A phenylalanine in a surface loop is the landmark of this site on YoeB, an mRNA interferase from the Parcubacteria group. The binder is a nanobody that sits against this loop and the neighbouring strands. All structures and binding outcomes described here come from calculation, and none from measurement.

Target sequence: MRIFFTSRFERSFKGLVSQLQQLARMKIDLFRESPFHPTLHTHKLSNSELWAFSVDNKNRVIFRFQKDGEALLINIGDHSIYRKIA

Starting nanobody: QVQLQESGGGTVQPGGSLKLSCSAAPESGYSIDAMGWFRQAPGQEREFVAGIVLDIGSKYYADSVKGRFTISRDNAMNAVYLQMNSVKAEDTAVYYCAALAQNLYGSGPNYEKYWGQGTQVTVSS

Numbering runs sequentially along each chain and follows no antibody scheme. The landmark is target F36, which initially touches nanobody A34, F38, F48 and L100. Each candidate makes substitutions in the nanobody and is compared with the best design so far, at first the starting one.

## Candidate 1: adjacent CDR2 residues

What does S58->M + K59->N + Y60->W do? It is predicted to be severely damaging. Originally S58 rests on target K67, K59 hydrogen-bonds to target D68 and G69, and Y60 lies against target M1, P35, F65 and G69. The candidate cannot be placed reliably on the target, and no single substitution can be blamed.

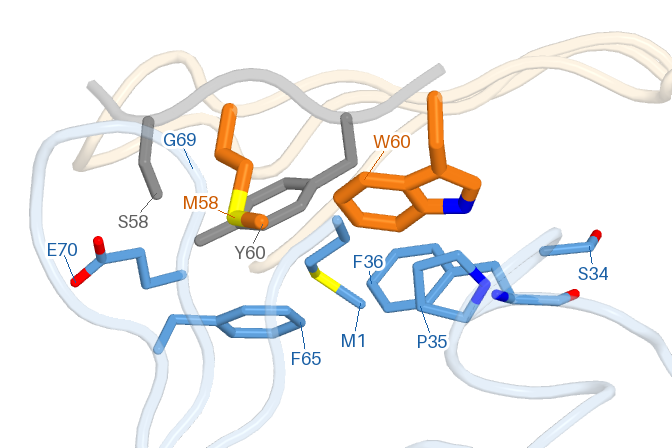
Y60->W and S58->M near target M1, P35, F65 and G69, with old side chains gray, new ones orange and target residues blue. Throughout, dashed lines are the polar contacts of just the one model drawn; the discussion ignores those that don't recur across predictions.

## Candidate 2: a charge in CDR3

How does G108->K fare? It is predicted to be harmless but brings no gain, and is not kept. Neither glycine nor lysine touches the target consistently, so the charge probably faces solvent.

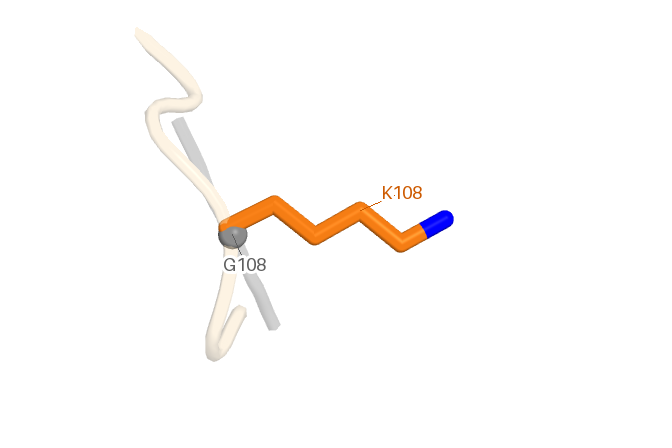
G108->K, with no target residue near enough to draw.

## Candidate 3: across CDR2 and CDR3

What about I56->V + N110->Y + Y111->F? The calculation strongly disfavors it. The shorter V56 only grazes target F65, where isoleucine packed, and Y110 loses a faint contact with target S46. F111 keeps target H43 and adds K44 and L45, while K59 stops packing against target D68. The cost cannot be divided among the substitutions.

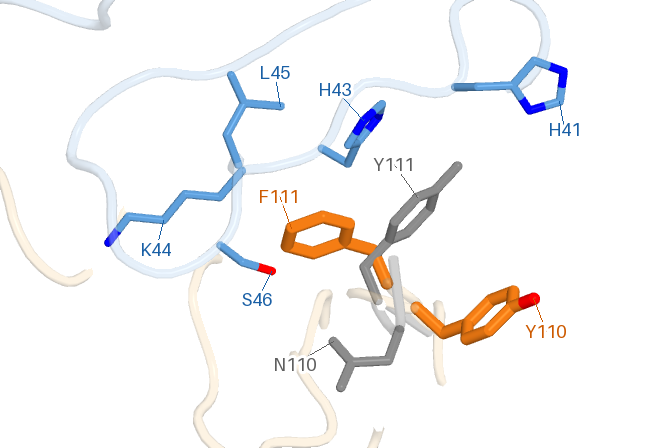
Y111->F and N110->Y near target H43, K44, L45 and S46.

## Candidate 4: a shorter amide

Does Q102->N matter? It is predicted to be harmful. In CDR3, Q102 just brushes target K44 and S46, while asparagine, one carbon shorter, makes no lasting contact. Reach may count even for so light a touch.

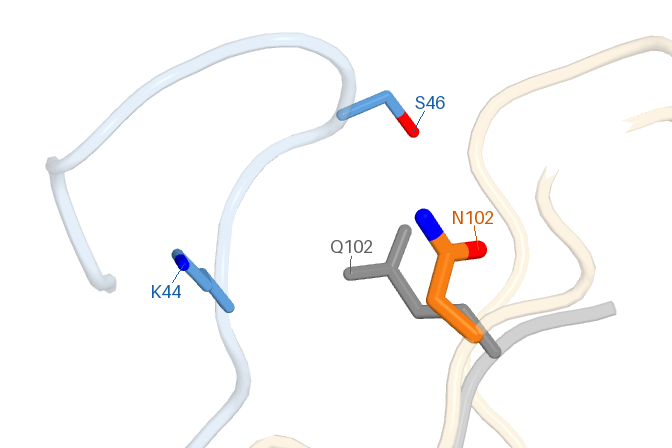
Q102->N beside target K44 and S46.

## Candidate 5: all three CDRs

What follows from D33->N + Y60->F + Y111->N? The calculation disfavors the combination. N33 still meets target K44 and W51, and N111 keeps target H43 while adding a hydrogen bond to the target's K44 backbone. F60 retains the ring's packing but, lacking a hydroxyl, loses tyrosine's hydrogen bonds to the backbone of target K67 and E70. That is a plausible cost, though it is not isolated here.

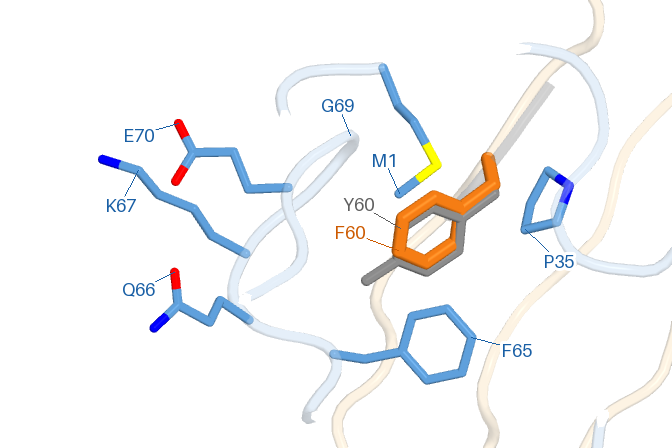
Y60->F among target M1, P35, F65, K67, G69 and E70.

## Candidate 6: leucine in CDR3

How does Y111->L compare? It is predicted to be damaging. Tyrosine lies against target H43, and leucine touches both H43 and H41. The contacts show no obvious loss, although a flat ring may suit the histidine better than a branched chain does.

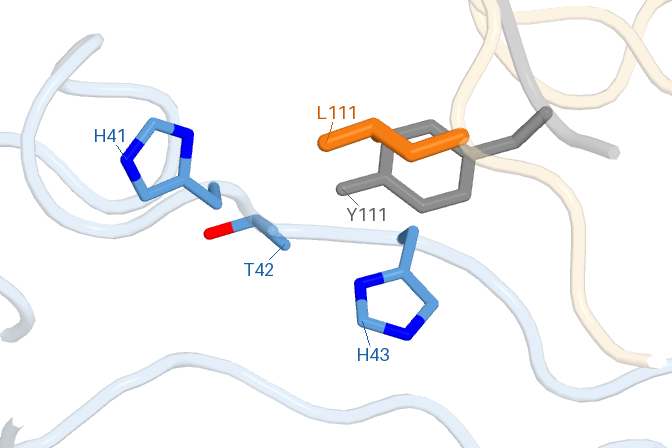
Y111->L beside target H41, T42 and H43.

## Candidate 7: serine in CDR1

What is the effect of D33->S? The calculation disfavors it. Serine touches target K44 and W51 just as aspartate does, so contacts alone give no explanation. Removing a negative charge beside the lysine may be the cost.

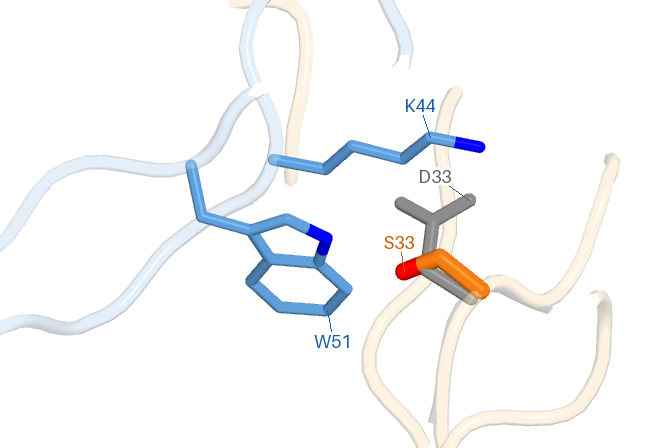
D33->S beside target K44 and W51.

## Candidate 8: an acid in CDR2

What happens with Y60->D? It is predicted to be very harmful, and no credible bound arrangement emerges. Tyrosine fills a largely nonpolar patch around target M1, P35 and F65. A short, charged aspartate would probably leave that space unfilled and be costly to bury.

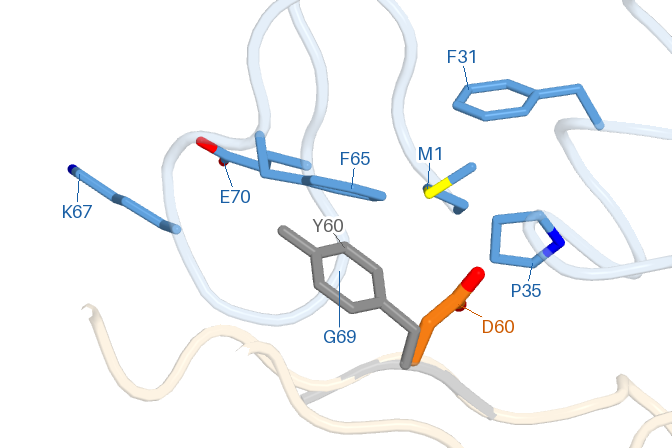
Y60->D, overlaid on the earlier design's pose, near target M1, P35, F65 and G69.

## Candidate 9: flexible side chains

How does V53->R + Y60->M + Y111->Q turn out? It is heavily disfavored by the calculation, which finds no dependable docking. The substitutions put a charge where V53 meets target F65 and remove the rings lying against target P35 and H43. Any of these could contribute.

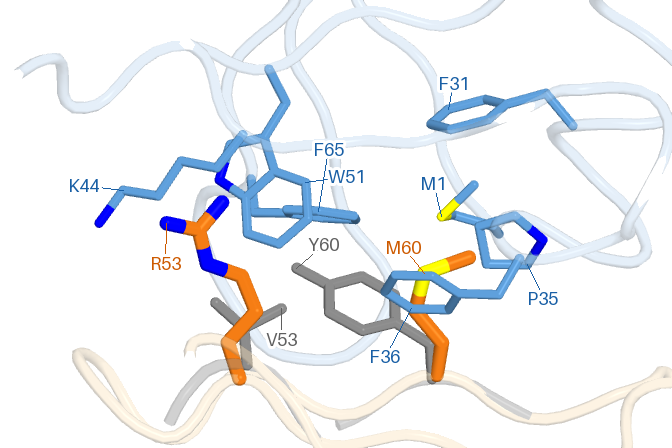
Y60->M and V53->R, overlaid on the earlier design's pose, near target P35, F36, W51 and F65.

## Candidate 10: leucine in CDR2

What does K59->L change? It is predicted to be harmful. K59 packs against target D68, and its backbone hydrogen-bonds to both D68 and G69. Leucine keeps only a faint touch on target G69, though I56 gains target Q66. The side chain seems to influence how the backbone sits against this acidic turn.

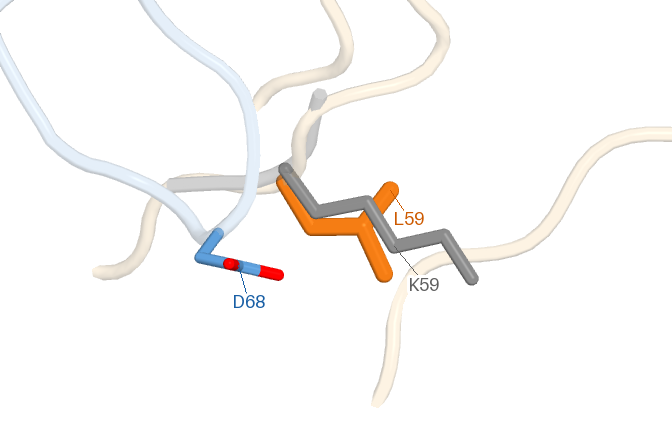
K59->L beside target D68.

## Candidate 11: threonine in CDR2

And K59->T? The calculation disfavors this too. Polar threonine loses the same hydrogen bonds as leucine, with I56 again reaching target Q66. Lysine's length or positive charge may be what suits target D68.

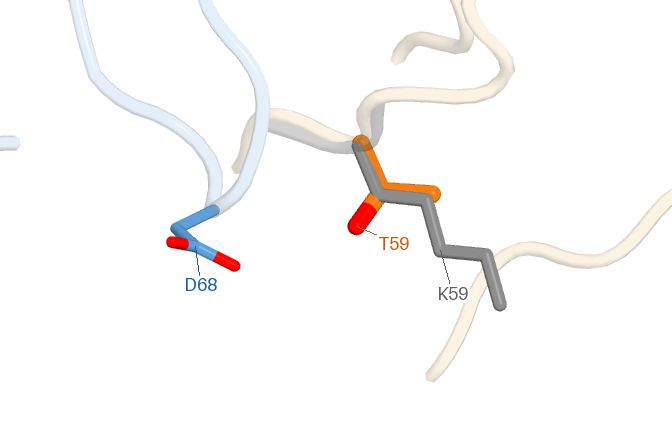
K59->T beside target D68.

## Candidate 12: larger rings and an acid

What comes of K59->Y + Y60->W + Q102->E? It is predicted to be highly damaging, leaving the binding position unresolved. Bulkier rings may crowd the region around target D68, G69 and F65, while the substitution near target K44 adds a charge. Their separate effects are unknown.

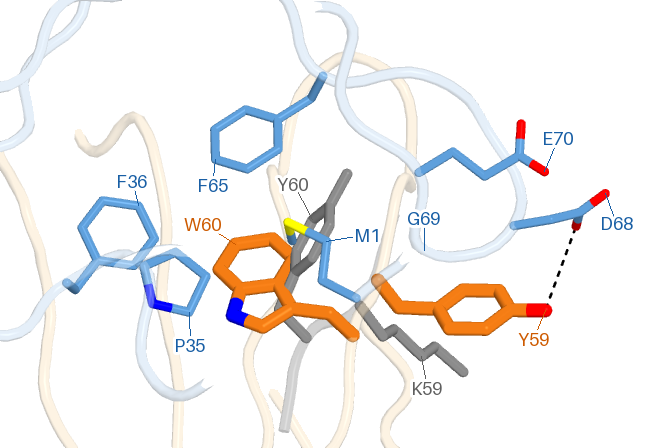
Y60->W and K59->Y near target P35, F65, D68 and G69.

## Candidate 13: a longer acid

How does D33->E perform? It is disfavored by the calculation. Glutamate keeps the contacts with target K44 and W51 and adds a salt bridge to K44, while I56 gains target Q66. These contacts do not explain the result. Since serine also falls short, aspartate's size and charge may matter together.

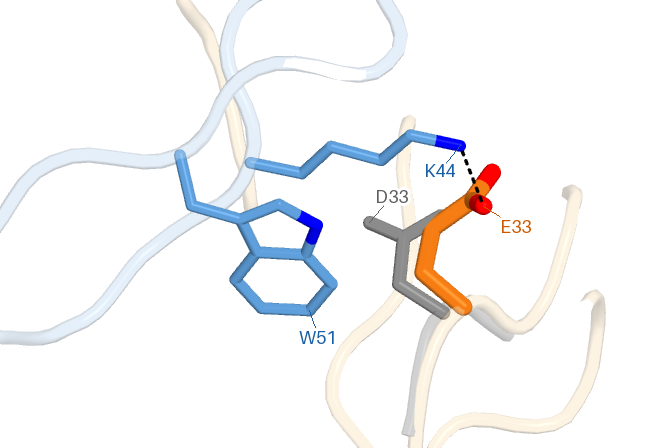
D33->E beside target K44 and W51.

## Candidate 14: an aliphatic replacement

What does Y60->L bring? It is predicted to be damaging. Leucine keeps target F65 and G69 and reaches F36, but loses M1, P35 and the hydrogen bonds to the target backbone. K59 also lets go of target D68, and F38 of target P38, despite new contacts from I56 and S58. Hydrophobicity alone appears insufficient at position 60.

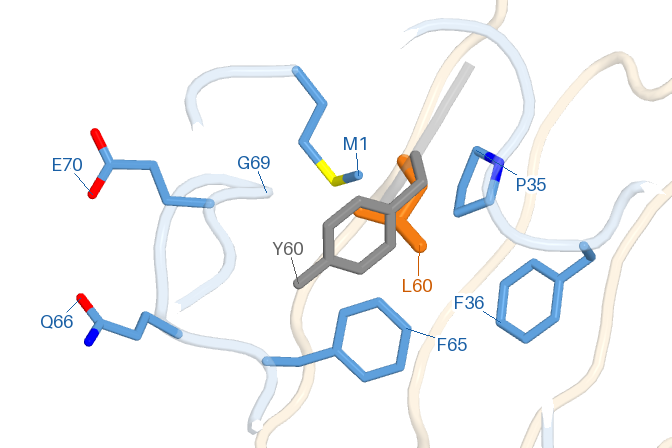
Y60->L among target M1, P35, F36, F65 and G69.

## Candidate 15: tyrosine in CDR3

What is the outcome of K113->Y? It is predicted to be helpful, and this becomes the best design so far. Lysine only skims target F36 and P38, whereas tyrosine hydrogen-bonds to the backbone of target T42. The rigid ring probably holds its hydroxyl in place, outweighing K59's lost packing against target D68.

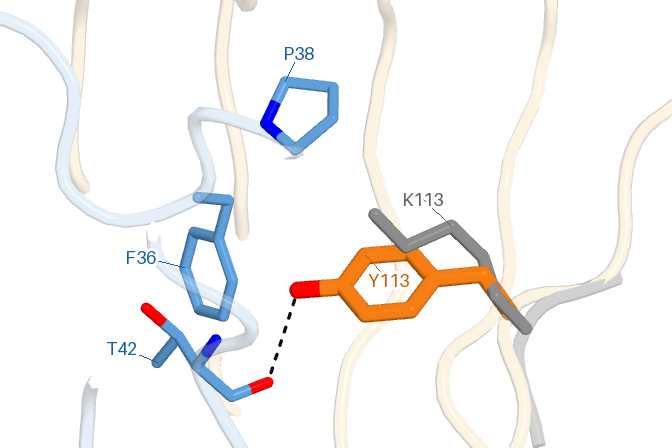
K113->Y near target F36, P38 and T42.

## Candidate 16: removing a side chain

With Y113 in place, what does N110->G do? It is predicted to be tolerated, without benefit, and is not adopted. N110 now hydrogen-bonds to target S46, and glycine gives up that contact. The bond apparently contributes little, perhaps because water can replace it.

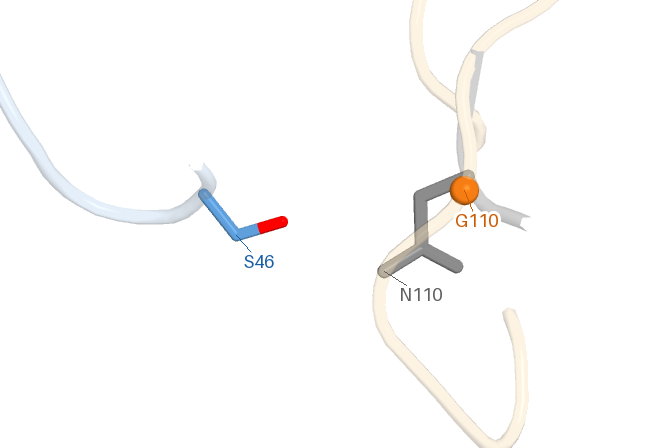
N110->G beside target S46.

## Candidate 17: an extra carbon

How does V53->L work out? The calculation disfavors it. Leucine adds target W51 to valine's contact with F65, and D63 gains a backbone hydrogen bond with target E33. However, A34 loses target F36, I56 loses target F65, and Y60 stops packing against target E70. The extra bulk may displace its neighbours.

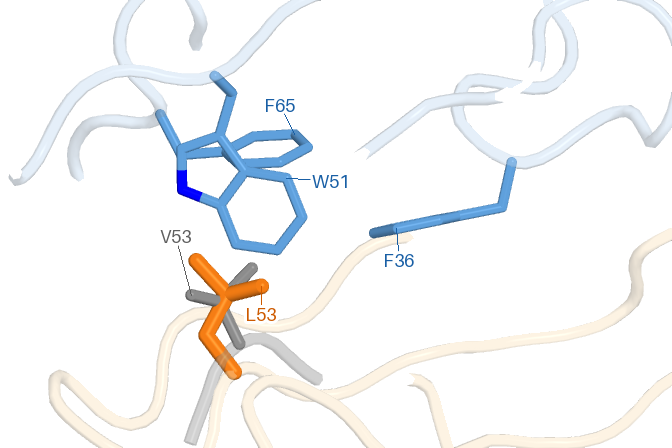
V53->L among target F36, W51 and F65.

## Candidate 18: small substitutions together

What results from S31->T + L54->I + N110->G? The combination is predicted to be advantageous and is carried forward. None of the new residues contacts the target steadily, but V53 now reaches target W51, and Q102 hydrogen-bonds to target S46 in place of N110. Since N110->G alone is neutral, T31 or I54 probably contributes, perhaps by adjusting loop shape, though neither is tested separately.

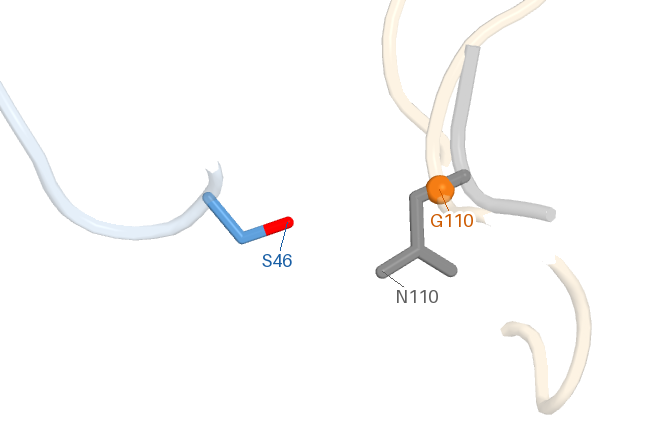
N110->G beside target S46.

## The resulting design

The best design overall carries S31->T + L54->I + N110->G + K113->Y. The calculation strongly favors it over the start and models its interface with confidence.

Final nanobody: QVQLQESGGGTVQPGGSLKLSCSAAPESGYTIDAMGWFRQAPGQEREFVAGIVIDIGSKYYADSVKGRFTISRDNAMNAVYLQMNSVKAEDTAVYYCAALAQNLYGSGPGYEYYWGQGTQVTVSS

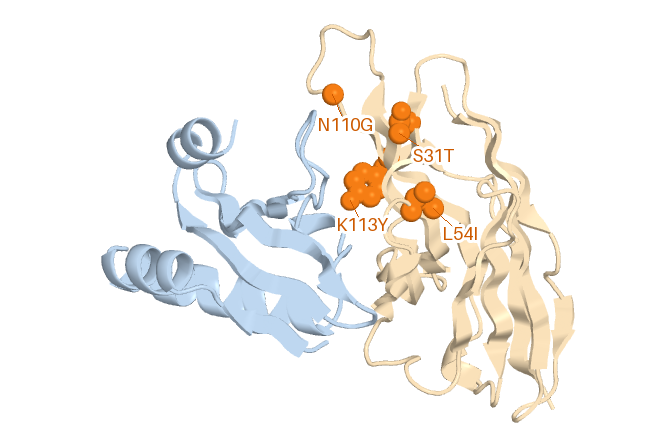
The final complex, with the target pale blue, the nanobody pale orange and side chains that differ from the start as orange spheres.

## What this target wants

The predictions favor tyrosine at nanobody position 60, with its ring against target M1, P35 and F65 and its hydroxyl bonded to the target backbone. Beside it, they favor lysine at 59 by the target's D68–G69 turn and a compact valine at 53. Nanobody A34, F38 and F48 surround target F36, and I56 covers target F65, although their individual contributions are not isolated.

Near target K44, the calculation prefers aspartate at nanobody position 33, while D55 supplies a salt bridge. In CDR3 it favors a glutamine at 102 that can reach target S46, tyrosine at 111 against target H43, and tyrosine at 113 bonded to the backbone of target T42. Lysine at 108 and glycine at 110 each make little difference alone.

The predictions argue against replacing nanobody Y60, especially with aspartate, and against leucine or threonine at 59, extra bulk at 53 or a shorter amide at 102. They also caution against valuing a new contact for its own sake, since a side chain that reaches more of this target can still lower predicted binding.